Side-chain replacements in a minibinder for a bacterial Schlafen AlbA-2 domain-containing protein

The starting design was a helical minibinder of 71 residues, modelled with its first and third helices against a bacterial Schlafen AlbA-2 domain-containing protein. All structures and binding effects described here were inferred by computation, and none was observed experimentally.

The target sequence, possibly one domain of the protein, was: MKFTESEIVELKSSTSELKEAIVSLSAMLNKHSKGAVYFGINDAGNVLGQQIGKSTLKDISKAISDCIEPKVYPDIQTKKIQGKDCIVVKVSGHDAVYSARGRYYLRIGEEDKKLSVDELRRLVEKKNNYAYSWGSELSDFSLSKVSVTTVKKFVEKGRKAGRIEYAYDSAR

The starting binder was: SAERERRLMRASTDAFVEAIAIHQDPEASDAEFRRRLRRARELIERAKGNPRLRRTLSLQVEGVVRARERR

Predicted starting complex, target first:
């Protein structure tokens, strides 16, 4: 099958790569307010599966709770893909800037860029401006304000509603 | 008063970002971190005109505190 990484999807051969997956999830949260990791699928998109023990899902949940701040509540499920056992972890959140083990990252294509102080300031200001001006005007917030030219741009463009779906509709 | 609120927002963001920079520096002192964090909290409290912004910034500060405690 044709699994590929994107700005909102990370593939890992097994939960032995959980630490790296958590960095990716935090980076996706900061860029897109959501993200997913598939364990049991390698970088080439080949489904390998992995062993899933009694505590495997709980261990993932605990690692995310310990490493990502502020707290997120992941959706962690097993799925059989091409007859093999895989784990799918999904996170969402849009009211904060998220750290992974005390460092801040942003998703750029399939990479997780560690943010400089200036880049972090800009991200925080963006989040604050949205919170500050939600009740007034949002014309610049709508649609594809993320101008990213990458091999994954087509996927992000097809999900432009993500910026709308994750906008502060709770500011009703 | 709207310009004053914007200045407070920028100042509190600056203090928070500086606290993060100190937190990420293994050579920086704990006293510097606490000083920057205290400044950030002070500025957040003065931004009373925007409760949602205060909540967002408070979440950021709390996250840094928890990350520091796990060092």
């Amino acid at each position: 099958m044709k699994f590929t990484e994107s700005e909102i999807v990370e593939l890992k051969s097994s939960t032995s790569e959980l630490k790296e997956a958590i960095v990716s999830l935090s980076a996706m949260l900061n860029k897109h307010s959501k993200g997913a990791v598939y364990f049991g699928i390698n970088d080439a998109g080949n489904v390998l599966g992995q062993q899933i023990g009694k505590s495997t899902l709980k261990d993932i949940s605990k690692a995310i709770s310990d490493c990502i701040e502020p707290k997120v509540y992941p959706d962690i499920q097993t799925k059989k893909i091409q007859g093999k056992d895989c784990i799918v972890v999904k996170v969402s959140g849009h009211d904060a800037v998220y750290s992974a083990r005390g460092r801040y990252y942003l998703r750029i294509g399939e990479e997780d860029k560690k943010l400089s102080v200036d880049e972090l300031r800009r991200l925080v200001e963006k989040k604050n401006n949205y919170a500050y001006s939600w009740g007034s005007e949002l014309s610049d917030f709508s649609l594809s304000k993320v101008s990213v030219t990458t091999v994954k741009k087509f996927v992000e463009k097809g999900r432009k509603a993500g910026r709308i779906e994750y906008a502060y509709d709770s500011a009703r | 008063s709207a310009e004053r609120e914007r200045r407070l927002m920028r100042a509190s963001t600056d203090a928070f970002v500086e606290a993060i920079a100190i937190h990420q520096d293994p050579e920086a002192s704990d006293a510097e971190f606490r000083r920057r964090l205290r400044r950030a909290r002070e500025l957040i409290e003065r931004a009373k005109g925007n409760p949602r912004l205060r909540r967002t910034l408070s979440l950021q500060v709390e996250g840094v505190v928890r990350a520091r405690e796990r060092r």

Binder helix 1 ran along a target helix, with M9 against N128, T13 and F16 against V124, V17 against R121, and I20 against L120 and the loop residue Y104. T13 hydrogen-bonded to target N128, D14 formed a salt bridge with R121, and Q24 bonded to the backbone of G102. From helix 3, L53 and L57 met target N128, T56 met D95, and Q60 met V97. R52 paired with target D95, and R66 and R70 with E69. Each variant was made from, and compared with, the best design up to that point, called the working design.

With V64S + R66F, the binder likely ranked below the starting design. Binder V64 had grazed target Y104, and R66 had formed a salt bridge with E69. The variant could not be placed reliably, so its contacts were unknown. Phenylalanine cannot pair with a carboxylate, but that loss could not be separated from the effect of serine.

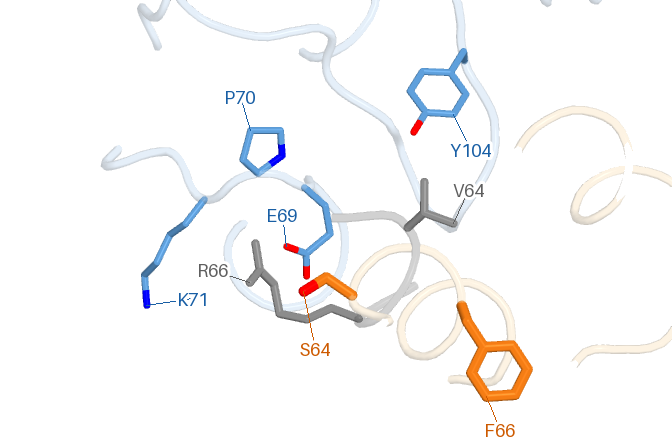
V64S + R66F laid onto the earlier pose near target E69, P70, K71 and Y104, with old side chains gray, new ones orange and target residues blue. The close-ups each come from a single predicted structure, whose polar contacts are dashed; the text counts only contacts that most of the models share.

The predicted verdict on A2E + I20V was greatly improved binding. Valine, one carbon smaller than isoleucine, kept the hydrophobic contacts with target Y104 and L120. E2 brushed target Y132, where alanine had made no lasting contact, and binder E5 also settled against that ring. A better fit at either site could have been responsible. This variant became the working design.

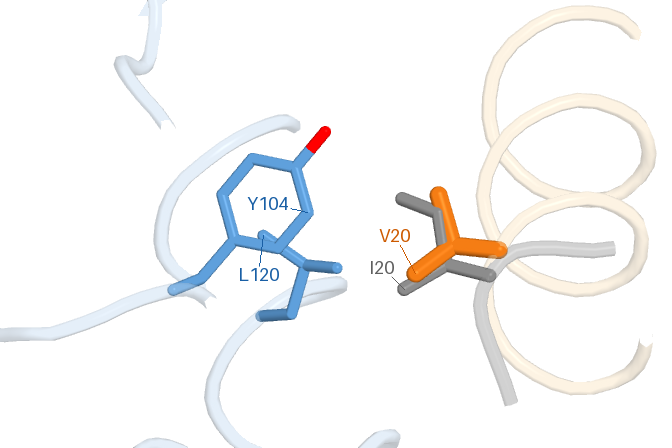
I20V beside target Y104 and L120.

Due to E5F + D25N, the modelled interaction was reinforced. F5 took over the contact with target Y132, and an aromatic ring plausibly suited the tyrosine better than a charged glutamate had. Binder position 25, in a loop, stayed off the target, although the removal of its charge may have contributed. Both replacements were carried forward.

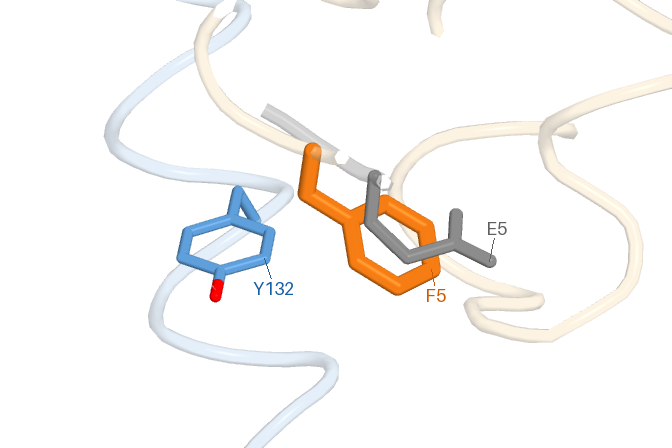
E5F beside target Y132.

With V17Y + G63E, the binder likely fell far below the working design. Binder V17 had rested on target R121, and G63 had lain just within reach of E69. No trustworthy pose emerged. Tyrosine may have been too bulky for the space between the helices, or the new glutamate may have repelled E69.

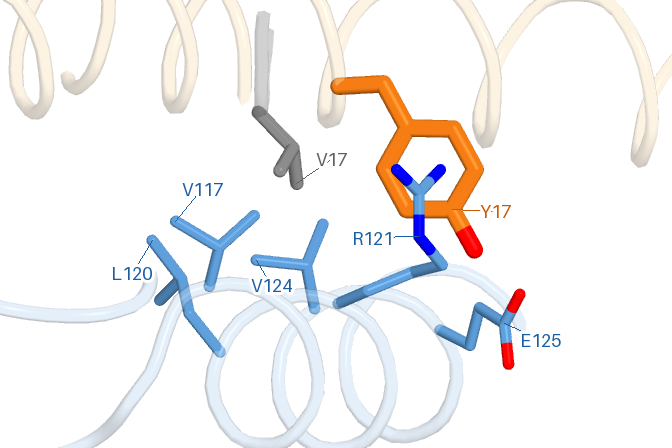
V17Y laid onto the earlier pose, near target V117, L120, R121, V124 and E125.

For R52L + T56S, the computed verdict was sharply reduced binding. In the working design, R52 formed a salt bridge with target D95 and lay against A131 and W134. Leucine met W134 and G135 but gave up the charge pair. Serine kept the hydrogen bond from position 56 to the D95 backbone but, lacking threonine's methyl group, lost A131. Either loss may have mattered.

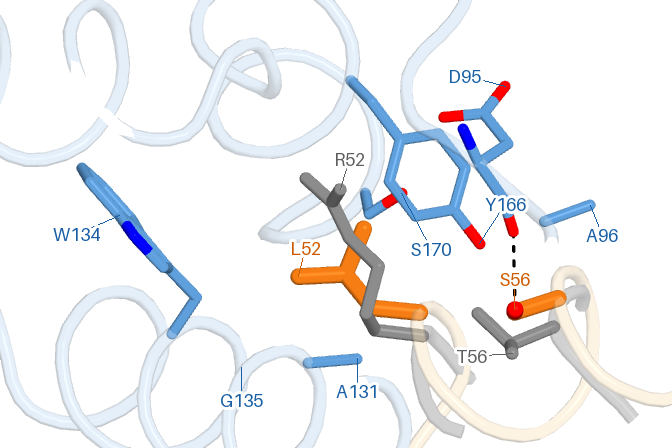
R52L + T56S with target D95, A96, A131, W134 and G135 among the residues drawn.

Under L53I + R66G, the predicted interaction was severely undermined. Isoleucine, which branches closer to the backbone than leucine, retained target A131 and Y132 but lost N128. Glycine abolished the salt bridge with E69 and may also have loosened helix 3. Elsewhere, binder E2 gained a hydrogen bond to Y132, while D14 sat near the like-charged target E125.

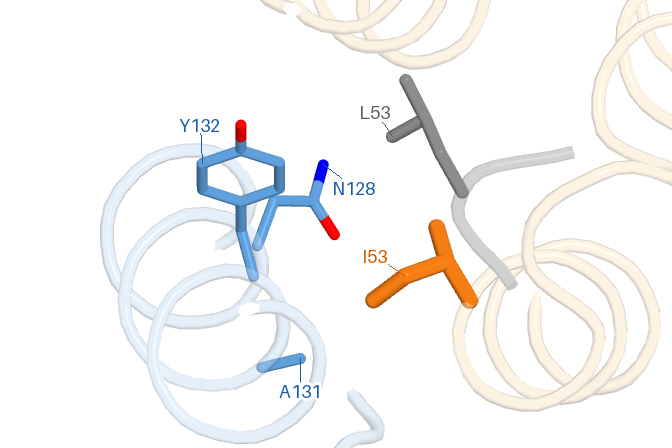
L53I beside target N128, A131 and Y132.

E2M + R52F likely placed the binder well below the working design. Neither residue at position 2 held a consistent contact in this comparison. F52 touched target A131 but lost D95 and W134, while binder T13 lost its bond to N128 and F16 left Y104. Both substitutions of R52 had thus removed the salt bridge and fared badly, although neither was tested alone.

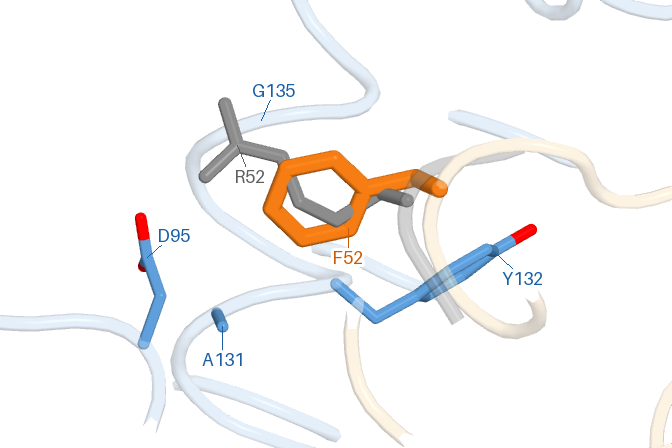
R52F near target D95, A131, Y132 and G135, with the old binder laid onto the new pose.

The predicted verdict on A11R + R68Y was reduced binding. Neither binder position engaged the target before or after replacement, so the contacts did not explain the result.

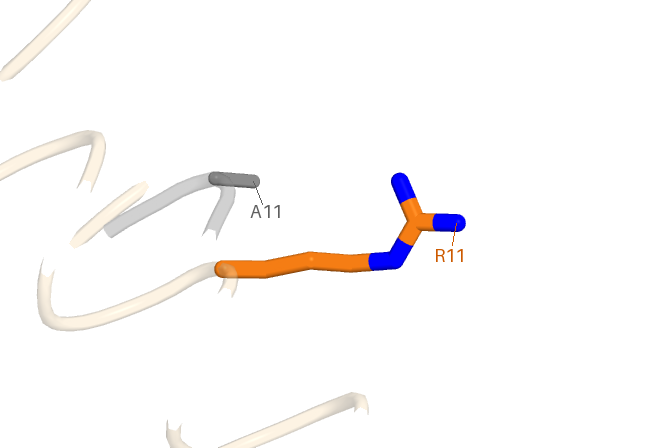
A11R, with no target residue close enough to be drawn.

After N50L, the strength of the modelled interaction was essentially undisturbed. The loop asparagine had bonded to the backbone of target Y132 and touched Y132 and G135. Leucine met target E137 instead, as did binder F5, while R52 gained contact with Y132 and a salt bridge with D140. The new contacts apparently offset the old, and the working design kept N50.

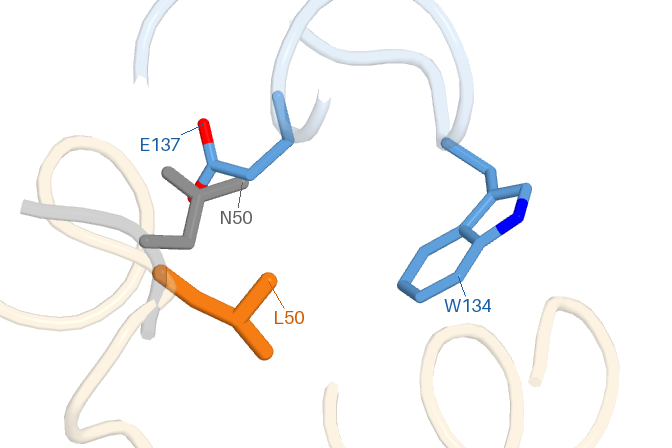
N50L near target W134 and E137, with the old binder laid onto the new pose.

With M9Q + L53H, the binder likely ranked beneath the working design. M9 had lain across target N128, N129 and Y132, which glutamine only skimmed. Histidine gained a hydrogen bond to N128 but lost leucine's contacts with A131 and Y132. The pose shifted, and binder F16 left Y104. This patch seemed to favor nonpolar coverage over an added polar bond.

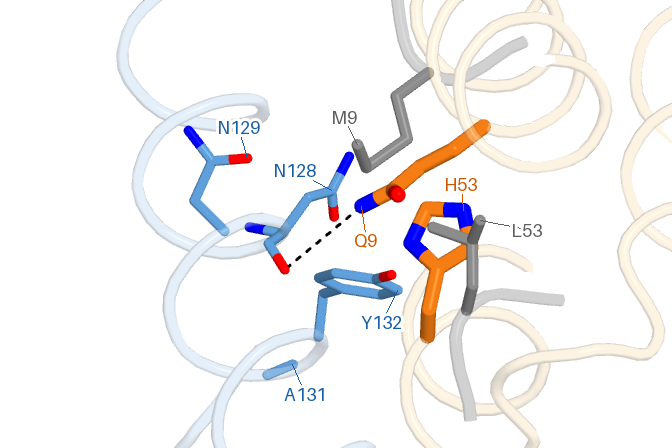
M9Q + L53H beside target N128, N129, A131 and Y132.

The computed verdict on E2R + T56M was much weaker binding. Binder position 2 remained clear of the target despite its reversed charge. Methionine spread across target D95, A96, K127, N128 and A131, but had no hydroxyl for the bond to the D95 backbone. Broader contact did not rescue the variant, though a distant effect of R2 could not be excluded.

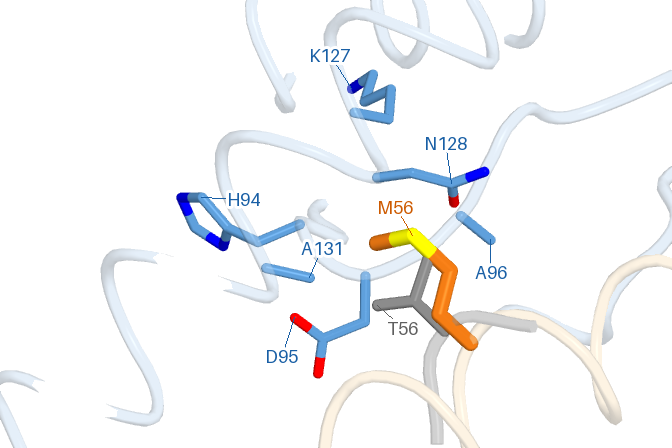
T56M among target H94, D95, A96, K127, N128 and A131.

Due to D14E + L59F, the predicted interaction was heavily undermined. The longer glutamate kept the salt bridge with target R121 but came near the negative E125. Phenylalanine retained target D95 but lost leucine's contact with P70. Binder F16 and Q24 also lost contact with Y104 and R103, respectively, suggesting that one or both larger side chains disturbed the seating of helix 1.

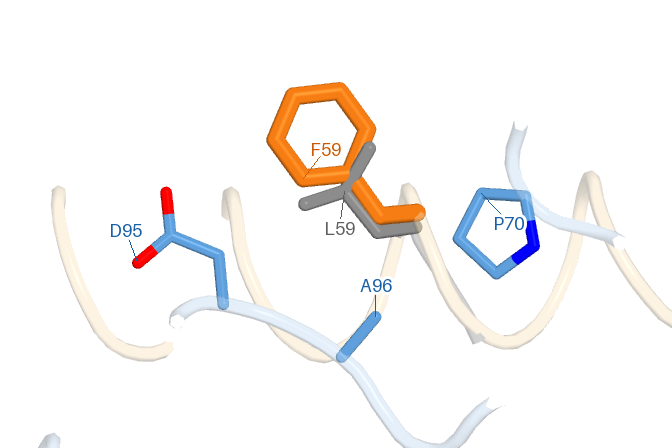
L59F beside target P70, D95 and A96.

With F16V alone, the binder likely dropped far below the working design. The phenylalanine ring had bridged target V97, Y104 and V124, whereas valine reliably reached none of them. Hydrophobicity alone was evidently insufficient, and this site appeared to need a side chain large enough to span it.

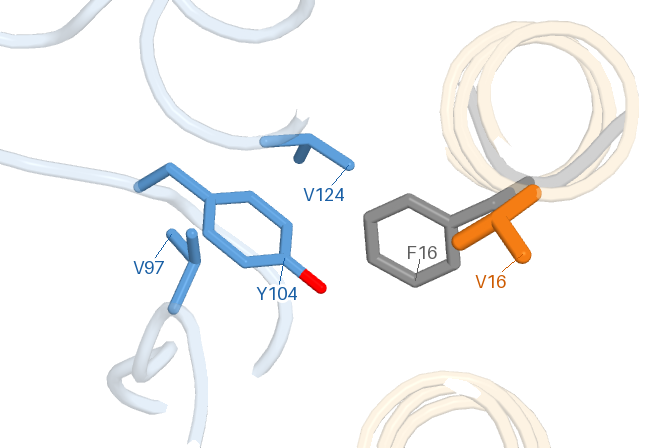
F16V beside target V97, Y104 and V124.

For T56Y, the predicted verdict was greatly reduced binding. Tyrosine touched target D95, A96, K127 and N128 but lost the backbone hydrogen bond and the A131 contact. Binder R70 gained a salt bridge with target D66, while F16 and Q24 again parted from Y104 and R103. The ring was probably too large for the site.

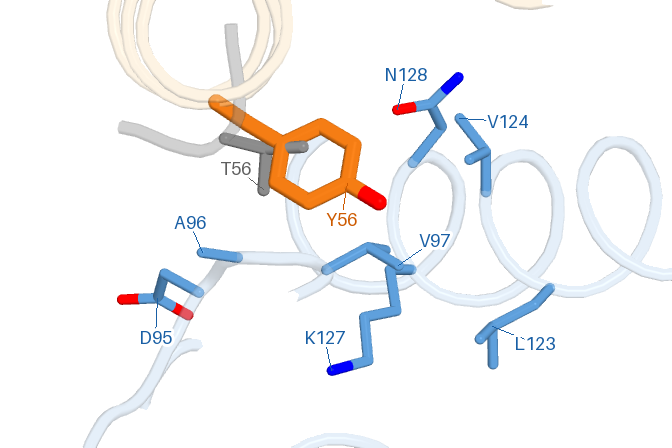
T56Y among target D95, A96, V97, L123, V124, K127 and N128.

Owing to T56A, the modelled interaction was weakened. Alanine touched target D95 without bonding to it and lost A131, while binder R52 lost A131 and F16 lost Y104. The penalty was smaller than with tyrosine. Taken together, the substitutions at position 56 suggested that threonine's compact size, hydroxyl and methyl group suited the site as a combination.

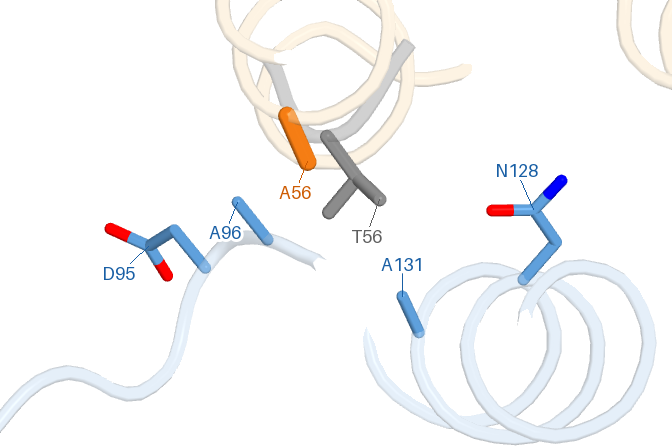
T56A beside target D95, A96, N128 and A131.

With Q60N, the binder likely ranked above the working design. The shorter amide kept the contact with target A96 and the hydrogen bond to the V97 backbone, while giving up its packing against V97 and a bond to N128. Binder L59 gained contact with A96. Asparagine may have let helix 3 sit more snugly on this loop, and the replacement was carried forward.

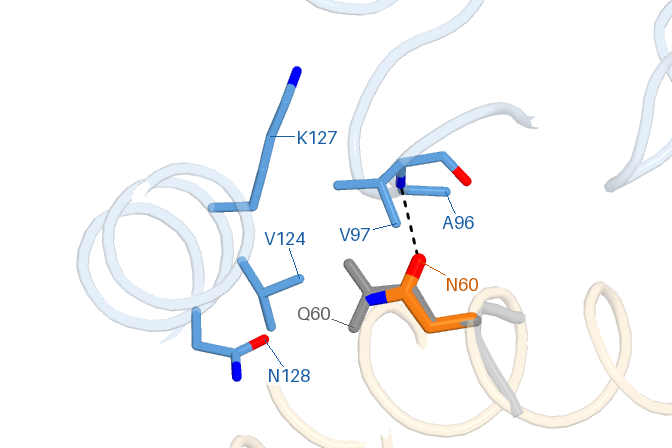
Q60N near target A96, V97, V124, K127 and N128.

The computed verdict on E18R + R54Q was broadly unchanged binding. Both binder positions stayed away from the interface, consistent with their tolerance of altered charges. The working design was retained.

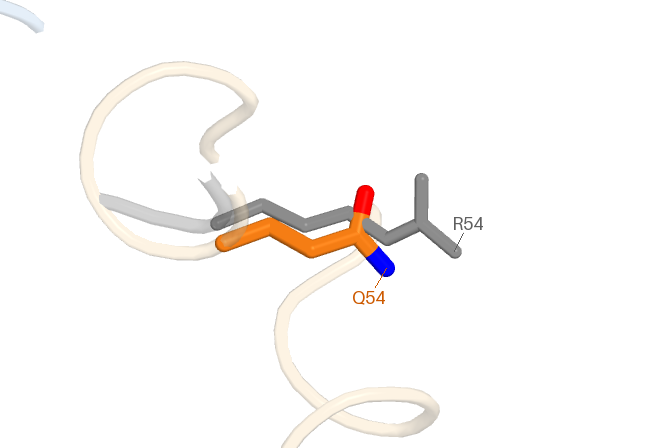
R54Q, with no target residue near enough to be drawn.

Due to H23F, the predicted interaction was strongly undermined. Histidine had only grazed target G102, and phenylalanine made fuller contact with it. That change did not readily explain so large a loss, although a bigger nonpolar ring may have been poorly suited to the polar backbone of the loop.

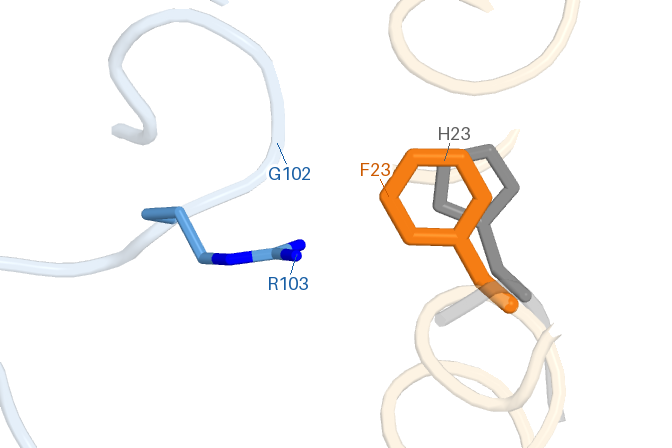
H23F beside target G102 and R103.

The best design overall carried A2E + E5F + I20V + D25N + Q60N. It had a confidently modelled interface and was predicted to bind far better than the starting design.

Its sequence was: SEERFRRLMRASTDAFVEAVAIHQNPEASDAEFRRRLRRARELIERAKGNPRLRRTLSLNVEGVVRARERR

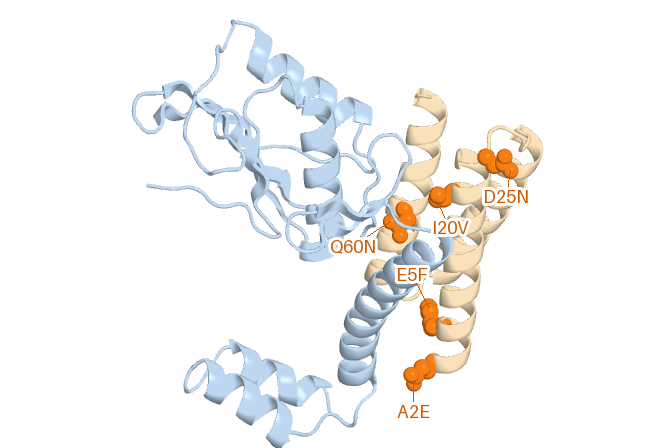
The final complex, with the target pale blue, the binder pale orange and the side chains that differ from the start as orange spheres.

For this target, the predictions favored a hydrophobic center, with a large aromatic residue at binder position 16 spanning target V97, Y104 and V124, flanked by compact valines at 17 and 20. Around target N128 and Y132, they favored nonpolar coverage by F5, M9 and L53, with E2 alongside and a hydrogen bond from T13. The target loop from D95 to V97 was best served by short polar side chains that bonded to its backbone, threonine at 56 and asparagine at 60, next to leucine at 59.

The favored designs also kept D14 opposite target R121, R66 and R70 by the acidic patch of target D66 and E69, and R52, although that arginine ended against W134 without its earlier salt bridge. Support for these charged residues, and for positions 2, 5, 9, 17, 20, 53 and 59, came only from paired replacements or retained contacts. The single replacements argued most clearly against shrinking F16, exchanging T56 for a bulky or hydroxyl-free residue, and placing phenylalanine at 23. Wider contact was not in itself predicted to strengthen binding.